The target is a DUF503 domain-containing protein from Eubacteriales.

Target sequence: MFILAMRFVIKLPWVKSLKDKRRVKRSLVDSMSKRYNISIKEVESQDLHQTLVLGLSHTALGQSDAEQMAETFTDYIYENAEGEISLVEQEIFSFY

Starting minibinder sequence: MSEAEKILKALMADKEMPLYEKIQAIKKALDELAKKDPDDVLAFQKWVSKNYEKYAEEDPNEDVRILFKQAYHYSRVVAKKLKQ

Predicted structure:
């Protein structure tokens, strides 16, 4: 069994309040969760209205499957996030 | 050189436009070119892939690195849709 973990740091220079950030976060998290079988949540910087840090996890069937899904999730974030993608990190864990 | 490449190079050289506006500009340009000149987008995608290390990793300006990565990943998304 493999676990894909990812972290996305998204800067939101146009966001002026935590309320506006929560709306952006909810829209992106909800749309992505509907499309993919993942866990995705804001994991850091919850008190900063211009920084959105999302954590993602996904169960993968193999190393190659995990790498392909990481590319898919990265593409989704770049297409749909209304911000500047300043960091994308990933790690693949093997549980044997 | 593709029209998208000319636009991105101008955005990377620009010192006044905020980074997020540059990102919006290149994404809009790619969406428009996908409709009116899809071969331009396909050529652009090949160019950004070939030049990824130079601009996304080696450029000393963080905004240039972020903008180039945006253009790379978005053009890849658009190019995949053109092949469907």
């Amino acid at each position: 069994m493999f676990i894909l973990a990812m972290r996305f740091v998204i800067k939101l220079p146009w966001v002026k309040s935590l309320k506006d950030k929560r709306r952006v976060k909810r829209s992106l998290v909800d749309s992505m969760s509907k499309r993919y079988n993942i866990s995705i949540k804001e994991v850091e910087s919850q008190d900063l209205h211009q920084t959105l840090v999302l954590g993602l996890s996904h169960t993968a069937l193999g190393q190659s499957d995990a790498e392909q899904m990481a590319e898919t999730f990265t593409d989704y974030i770049y297409e749909n996030a209304e911000g500047e993608i300043s960091l994308v990190e990933q790690e693949i864990f093997s549980f044997y | 050189m593709s029209e998208a490449e000319k636009i991105l190079k101008a955005l990377m050289a620009d010192k006044e436009m905020p980074l997020y506006e540059k990102i919006q500009a290149i994404k809009k340009a790619l969406d428009e070119l996908a409709k009116k000149d899809p071969d331009d987008v396909l050529a652009f995608q090949k160019w950004v892939s070939k030049n990824y290390e130079k601009y996304a990793e080696e450029d000393p300006n963080e905004d240039v690195r972020i903008l180039f990565k945006q253009a790379y990943h978005y053009s890849r998304v658009v190019a995949k849709k053109l092949k469907q």

All structures and effects described here come from computation, and none has been measured by experiment.

The first variant, L19F, is far inferior to the starting design by the score. Leu19, in the binder's second helix, rests against target Glu84. With phenylalanine there, the complex cannot be modelled reliably, so there are no new contacts to compare. The rigid ring may need more room than this spot allows. The starting design remains the baseline.

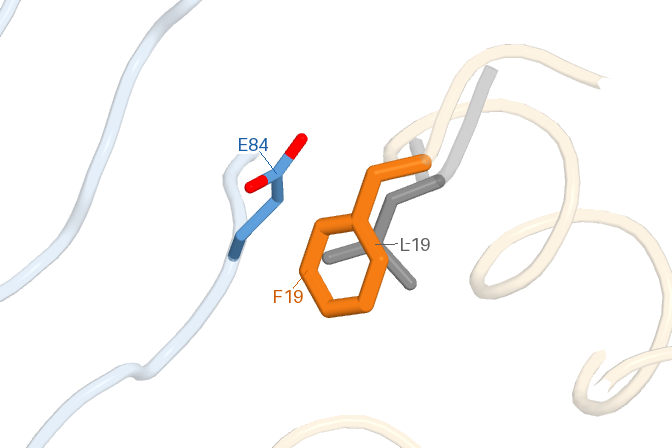
The L19F swap beside target Glu84, with the old side chain in gray, the new one in orange and the target in blue. Here and below, any dashes link polar atoms that lie close in one sampled model; the text follows the consensus of the predictions, so the two can differ.

R76L, in the binder's fourth helix, is expected to hurt greatly. Arg76 lies against target Glu71 and forms salt bridges with both Glu71 and Asp75, whereas leucine holds no lasting contact. Elsewhere, binder Gln70 gains packing and a backbone hydrogen bond at target Ile85, and binder Tyr20 loses its hydrogen bond to the backbone of target Glu82. A short, uncharged side chain is probably a poor partner for two acidic residues.

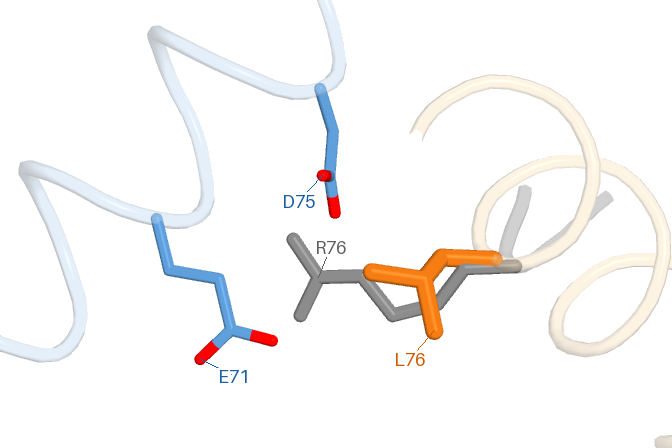
The R76L swap with target Glu71 and Asp75.

The variant H73Y is expected to be a stronger binder than the baseline. In the fourth helix, His73 touches only target Tyr78, while the longer tyrosine reaches Thr74 as well. Binder Lys80 adds a salt bridge to target Glu71, although binder Tyr20 gives up its hydrogen bond to target Glu82. The gain plausibly comes from a ring that spans a turn of the target helix. H73Y is carried forward in the new baseline.

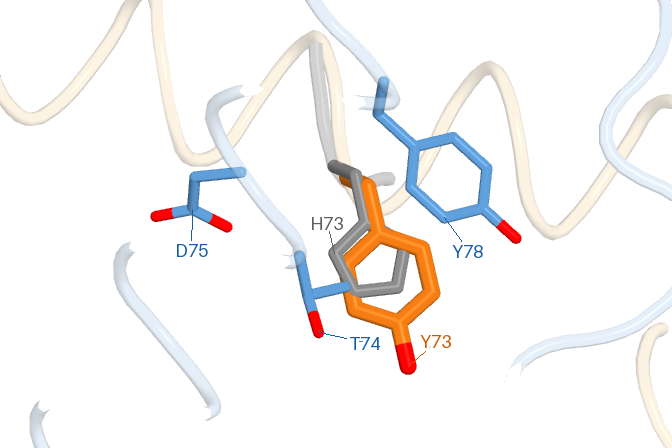
The H73Y swap with target Thr74, Asp75 and Tyr78.

By the score, R76Y is far inferior to this baseline. No dependable model of the complex emerges. Tyrosine is large, but it cannot replace arginine's salt bridges to target Glu71 and Asp75. Taken with the leucine result, this suggests that binder position 76 needs a positive charge.

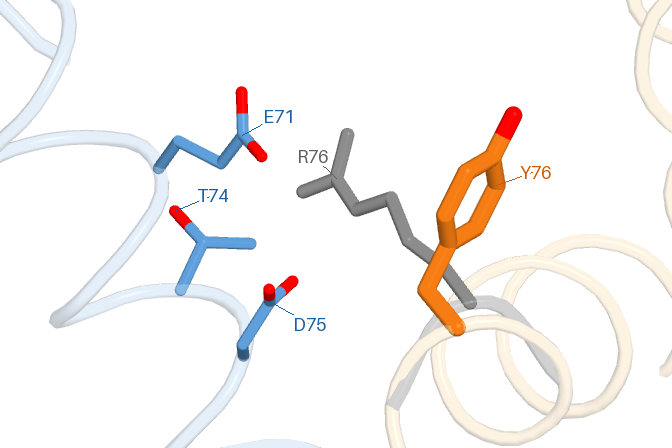
The R76Y swap, laid onto the baseline's pose, with target Glu71, Thr74 and Asp75.

With Y20N, a much weaker binder is expected. Tyr20, in the second helix, nestles among target loop residues Pro13, Trp14, Glu82 and Gly83 and strand residue Glu84, and its backbone hydrogen bonds to Glu84. The asparagine variant cannot be placed on the target with confidence. Its small polar side chain presumably leaves much of that surface uncovered.

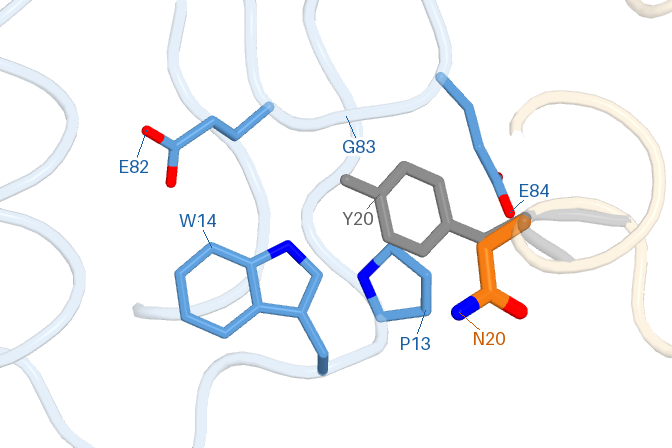
The Y20N swap, overlaid on the baseline's pose, with target Pro13, Trp14, Glu82, Gly83 and Glu84.

Y73R returns to binder position 73 and is expected to hurt badly. The ring that lies on target Thr74 and Tyr78 is gone, and the modelled arrangement becomes uncertain. Although acidic residues are nearby, this position seems to call for ring packing more than for another positive charge.

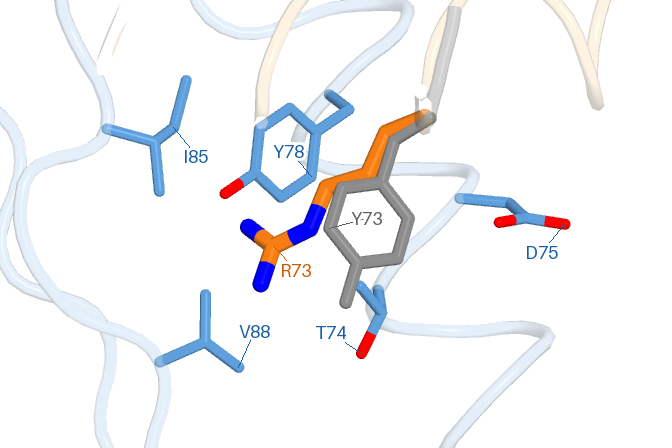
The Y73R swap, laid onto the baseline's pose, with target Thr74, Asp75, Tyr78, Ile85 and Val88.

One residue along the fourth helix, Y74F is far inferior by the score. Binder Tyr74 sits against target Glu79, and phenylalanine does the same, so the contacts do not explain the drop. Since the two residues differ only by a hydroxyl, that group apparently matters.

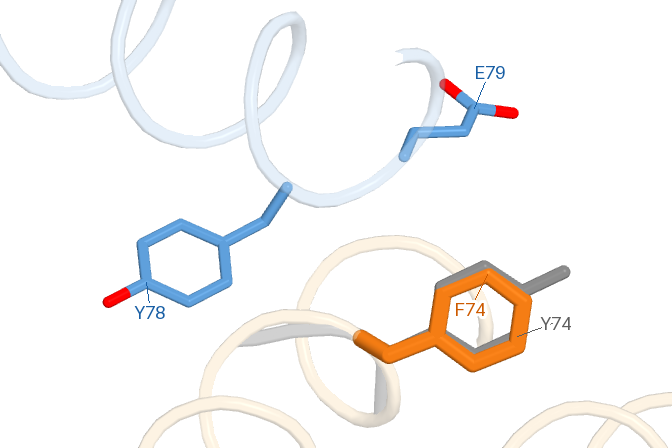
The Y74F swap with target Tyr78 and Glu79.

The Y73A variant is expected to be a much weaker binder. Alanine still meets target Tyr78 but no longer reaches Thr74. Binder Lys80 loses its salt bridge to target Glu71, while binder Gln70 picks up contact with target Ile85. Both contacts that arrive with tyrosine thus disappear, supporting the idea that the ring's reach is valuable.

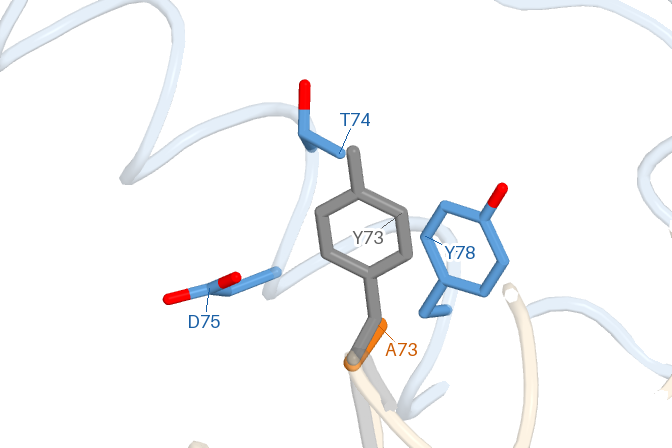
The Y73A swap with target Thr74, Asp75 and Tyr78.

Methionine at the same position, Y73M, is also far inferior by the score. The variant yields no trustworthy pose, leaving its contacts unknown. A flexible hydrophobic chain appears to be no substitute for a broad ring across target Thr74 and Tyr78. This reading also fits arginine, alanine and the smaller ring of histidine.

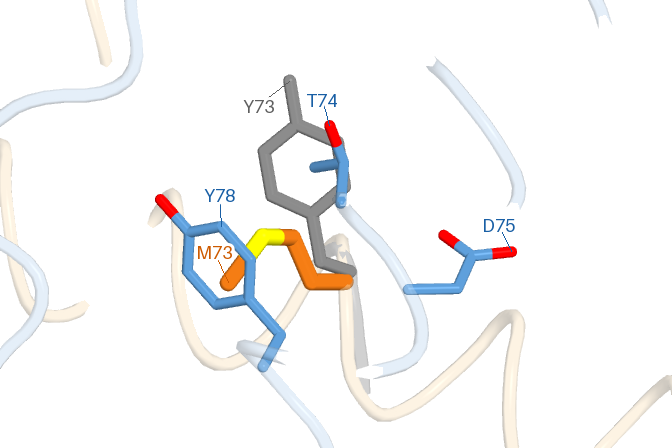
The Y73M swap, overlaid on the baseline's pose, with target Thr74, Asp75 and Tyr78.

V77A is expected to hurt severely. Val77, in the fourth helix, fits against target Asp75 and Glu79, whereas alanine only grazes Glu79. Acidic side chains have carbon stems that a nonpolar neighbor can cover, and removing valine's branches probably leaves a gap beside them.

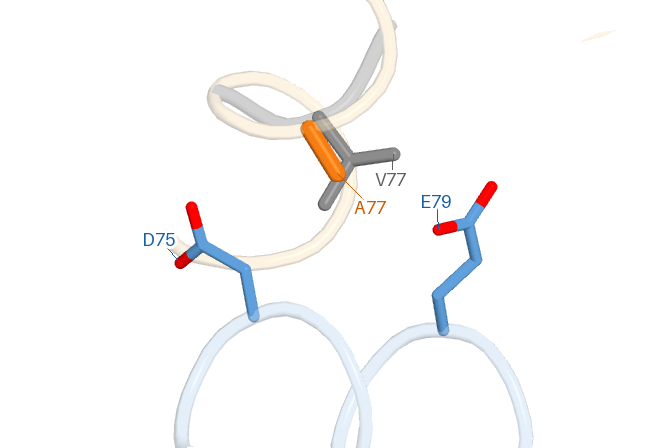
The V77A swap with target Asp75 and Glu79.

A turn farther along the helix, K80H gives what is expected to be a much weaker binder. Lys80 forms salt bridges with target Glu71 and Asp75, but histidine keeps no consistent hold on the target. It is shorter and mostly uncharged at neutral pH, which likely accounts for the loss. A new hydrogen bond from binder Gln70 to the backbone of target Tyr78 does not compensate.

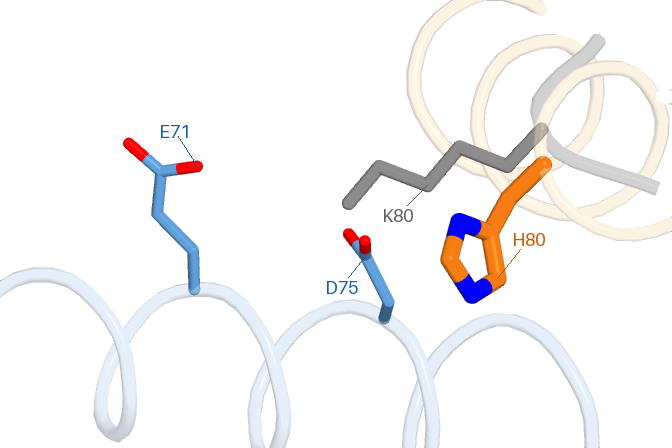
The K80H swap with target Glu71 and Asp75.

The score rates I66M as far inferior to the baseline. Ile66, also in the fourth helix, leans on Ser86 in a target strand, and with methionine the binder's placement is unresolved. The compact, branched shape of isoleucine may suit this spot better than a longer, more mobile chain.

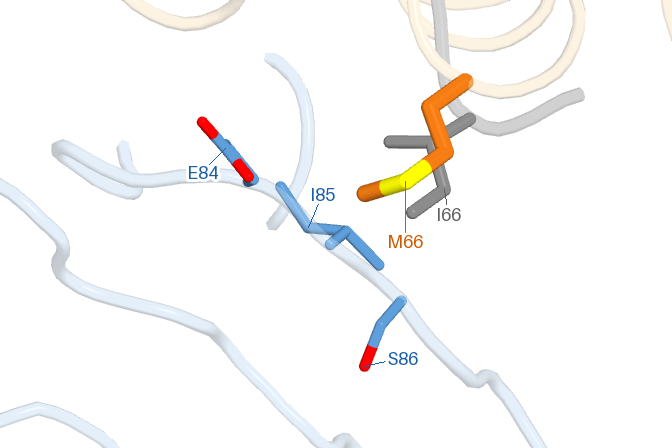
The I66M swap, laid onto the baseline's pose, with target Glu84, Ile85 and Ser86.

The next variant, Q70H, is far superior by the score. In the baseline, Gln70 of the fourth helix touches target Tyr78 and hydrogen bonds to the backbone of Gly83. Histidine keeps the Tyr78 contact, adds packing against target Glu84 and Ile85, and hydrogen bonds to the Ile85 backbone instead. Binder Tyr20 also regains its bond to the backbone of target Glu82. A flat ring bearing polar nitrogens seems well suited to engaging the target's helix and strand together. Q70H joins H73Y in the baseline.

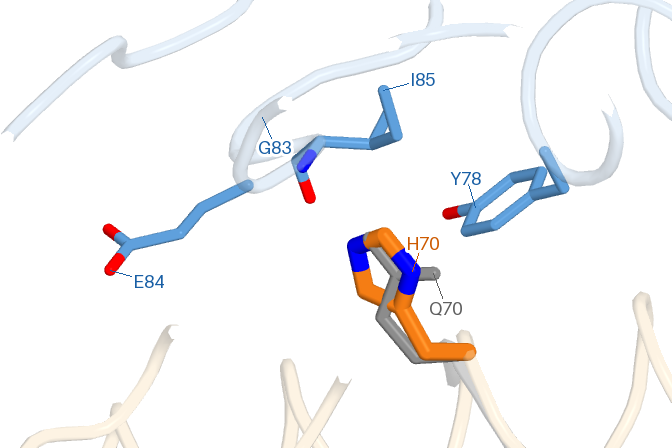
The Q70H swap with target Tyr78, Gly83, Glu84 and Ile85.

Against this baseline, K80L is expected to hurt. The salt bridges to target Glu71 and Asp75 give way to a faint touch on Asp75, and binder Tyr20 loses its hydrogen bond to target Glu82. As with histidine, the likely cause is the removal of a long, positively charged side chain from an acidic patch.

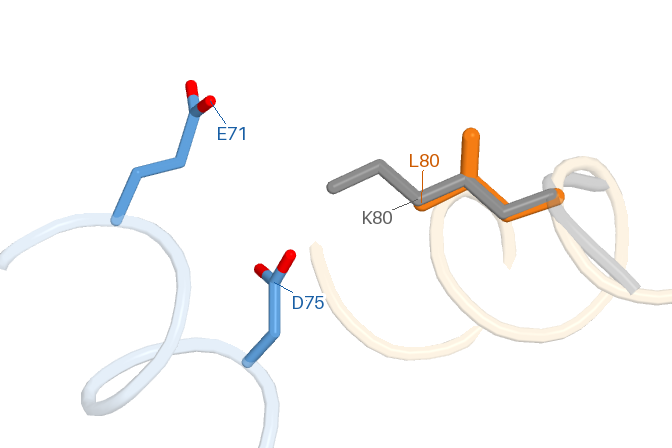
The K80L swap with target Glu71 and Asp75.

K81R is about level with the baseline by the score. Lys81, in the fourth helix, makes a salt bridge with target Glu79, and arginine preserves it. Either positive side chain appears to serve, and the baseline keeps lysine.

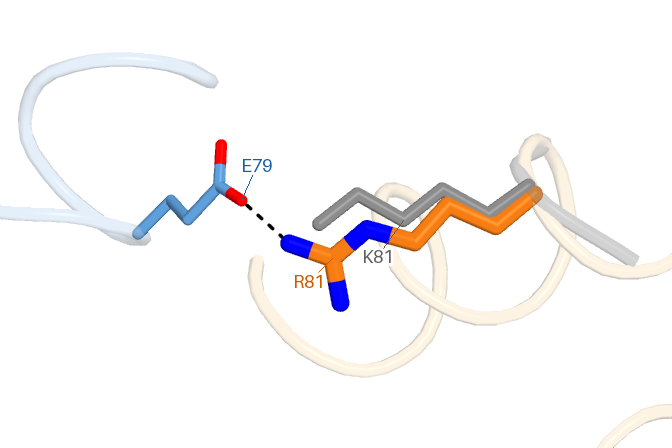
The K81R swap with target Glu79.

The A4L swap is expected neither to help nor to hurt appreciably. Position 4 lies in the binder's first helix, where neither alanine nor leucine makes sustained contact with the target. That probably explains the indifference, and the swap is not kept.

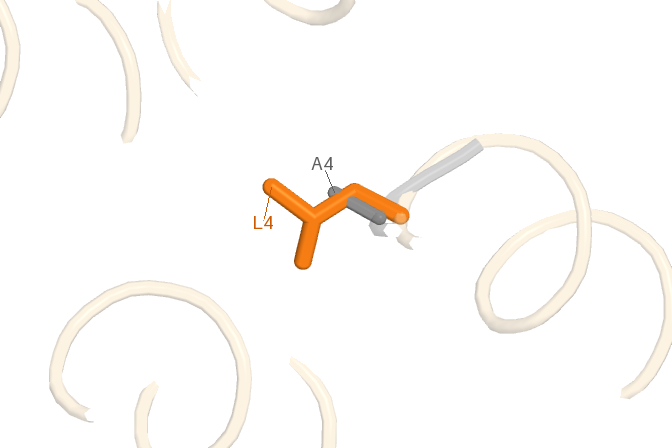
The A4L swap, with no target residue close enough to be drawn.

The best design overall carries H73Y and Q70H. It is far superior to the start by the score, and its interface is predicted with confidence.

Final sequence: MSEAEKILKALMADKEMPLYEKIQAIKKALDELAKKDPDDVLAFQKWVSKNYEKYAEEDPNEDVRILFKHAYYYSRVVAKKLKQ

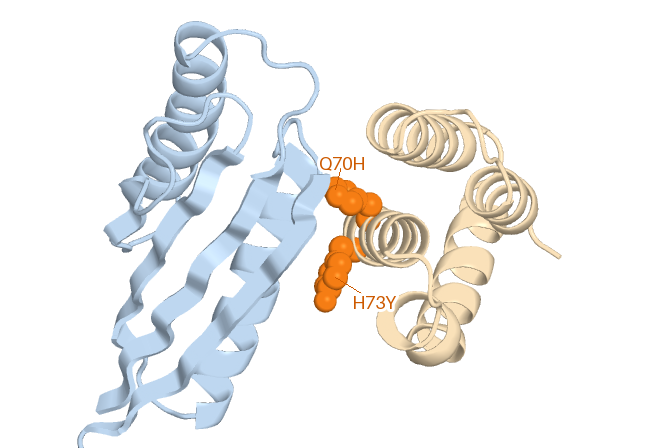
The whole final complex, with the target in pale blue, the binder in pale orange and the side chains from H73Y and Q70H as orange spheres.

The predictions favor a binder whose second and fourth helices cover the target's acidic helix and the neighboring loops and strand. On the second helix, they favor a large aromatic residue, Tyr20, against target Pro13, Trp14 and Glu82 through Glu84, with Leu19 beside Glu84. Binder Ile23 also meets Glu84, and Lys27 hydrogen bonds to the backbone of target Tyr78 and Glu79, though no variant tests either position.

On the fourth helix, the preferred residues around target Tyr78 are two rings: His70, which also bonds to the strand backbone at target Ile85, and Tyr73, which extends to target Thr74. Branched Ile66 and Val77 supply close packing, and binder Tyr74 does better with its hydroxyl. Long, positive side chains are favored opposite the acids, with Arg76 and Lys80 facing target Glu71 and Asp75, and either lysine or arginine at binder position 81 facing Glu79.

The predictions argue against removing the charge at binder positions 76 and 80, shrinking positions 20 and 77, or giving up the ring at 73. They also disfavor the seemingly mild swaps L19F, I66M and Y74F, so similar chemistry alone is no assurance that a residue will fit this interface.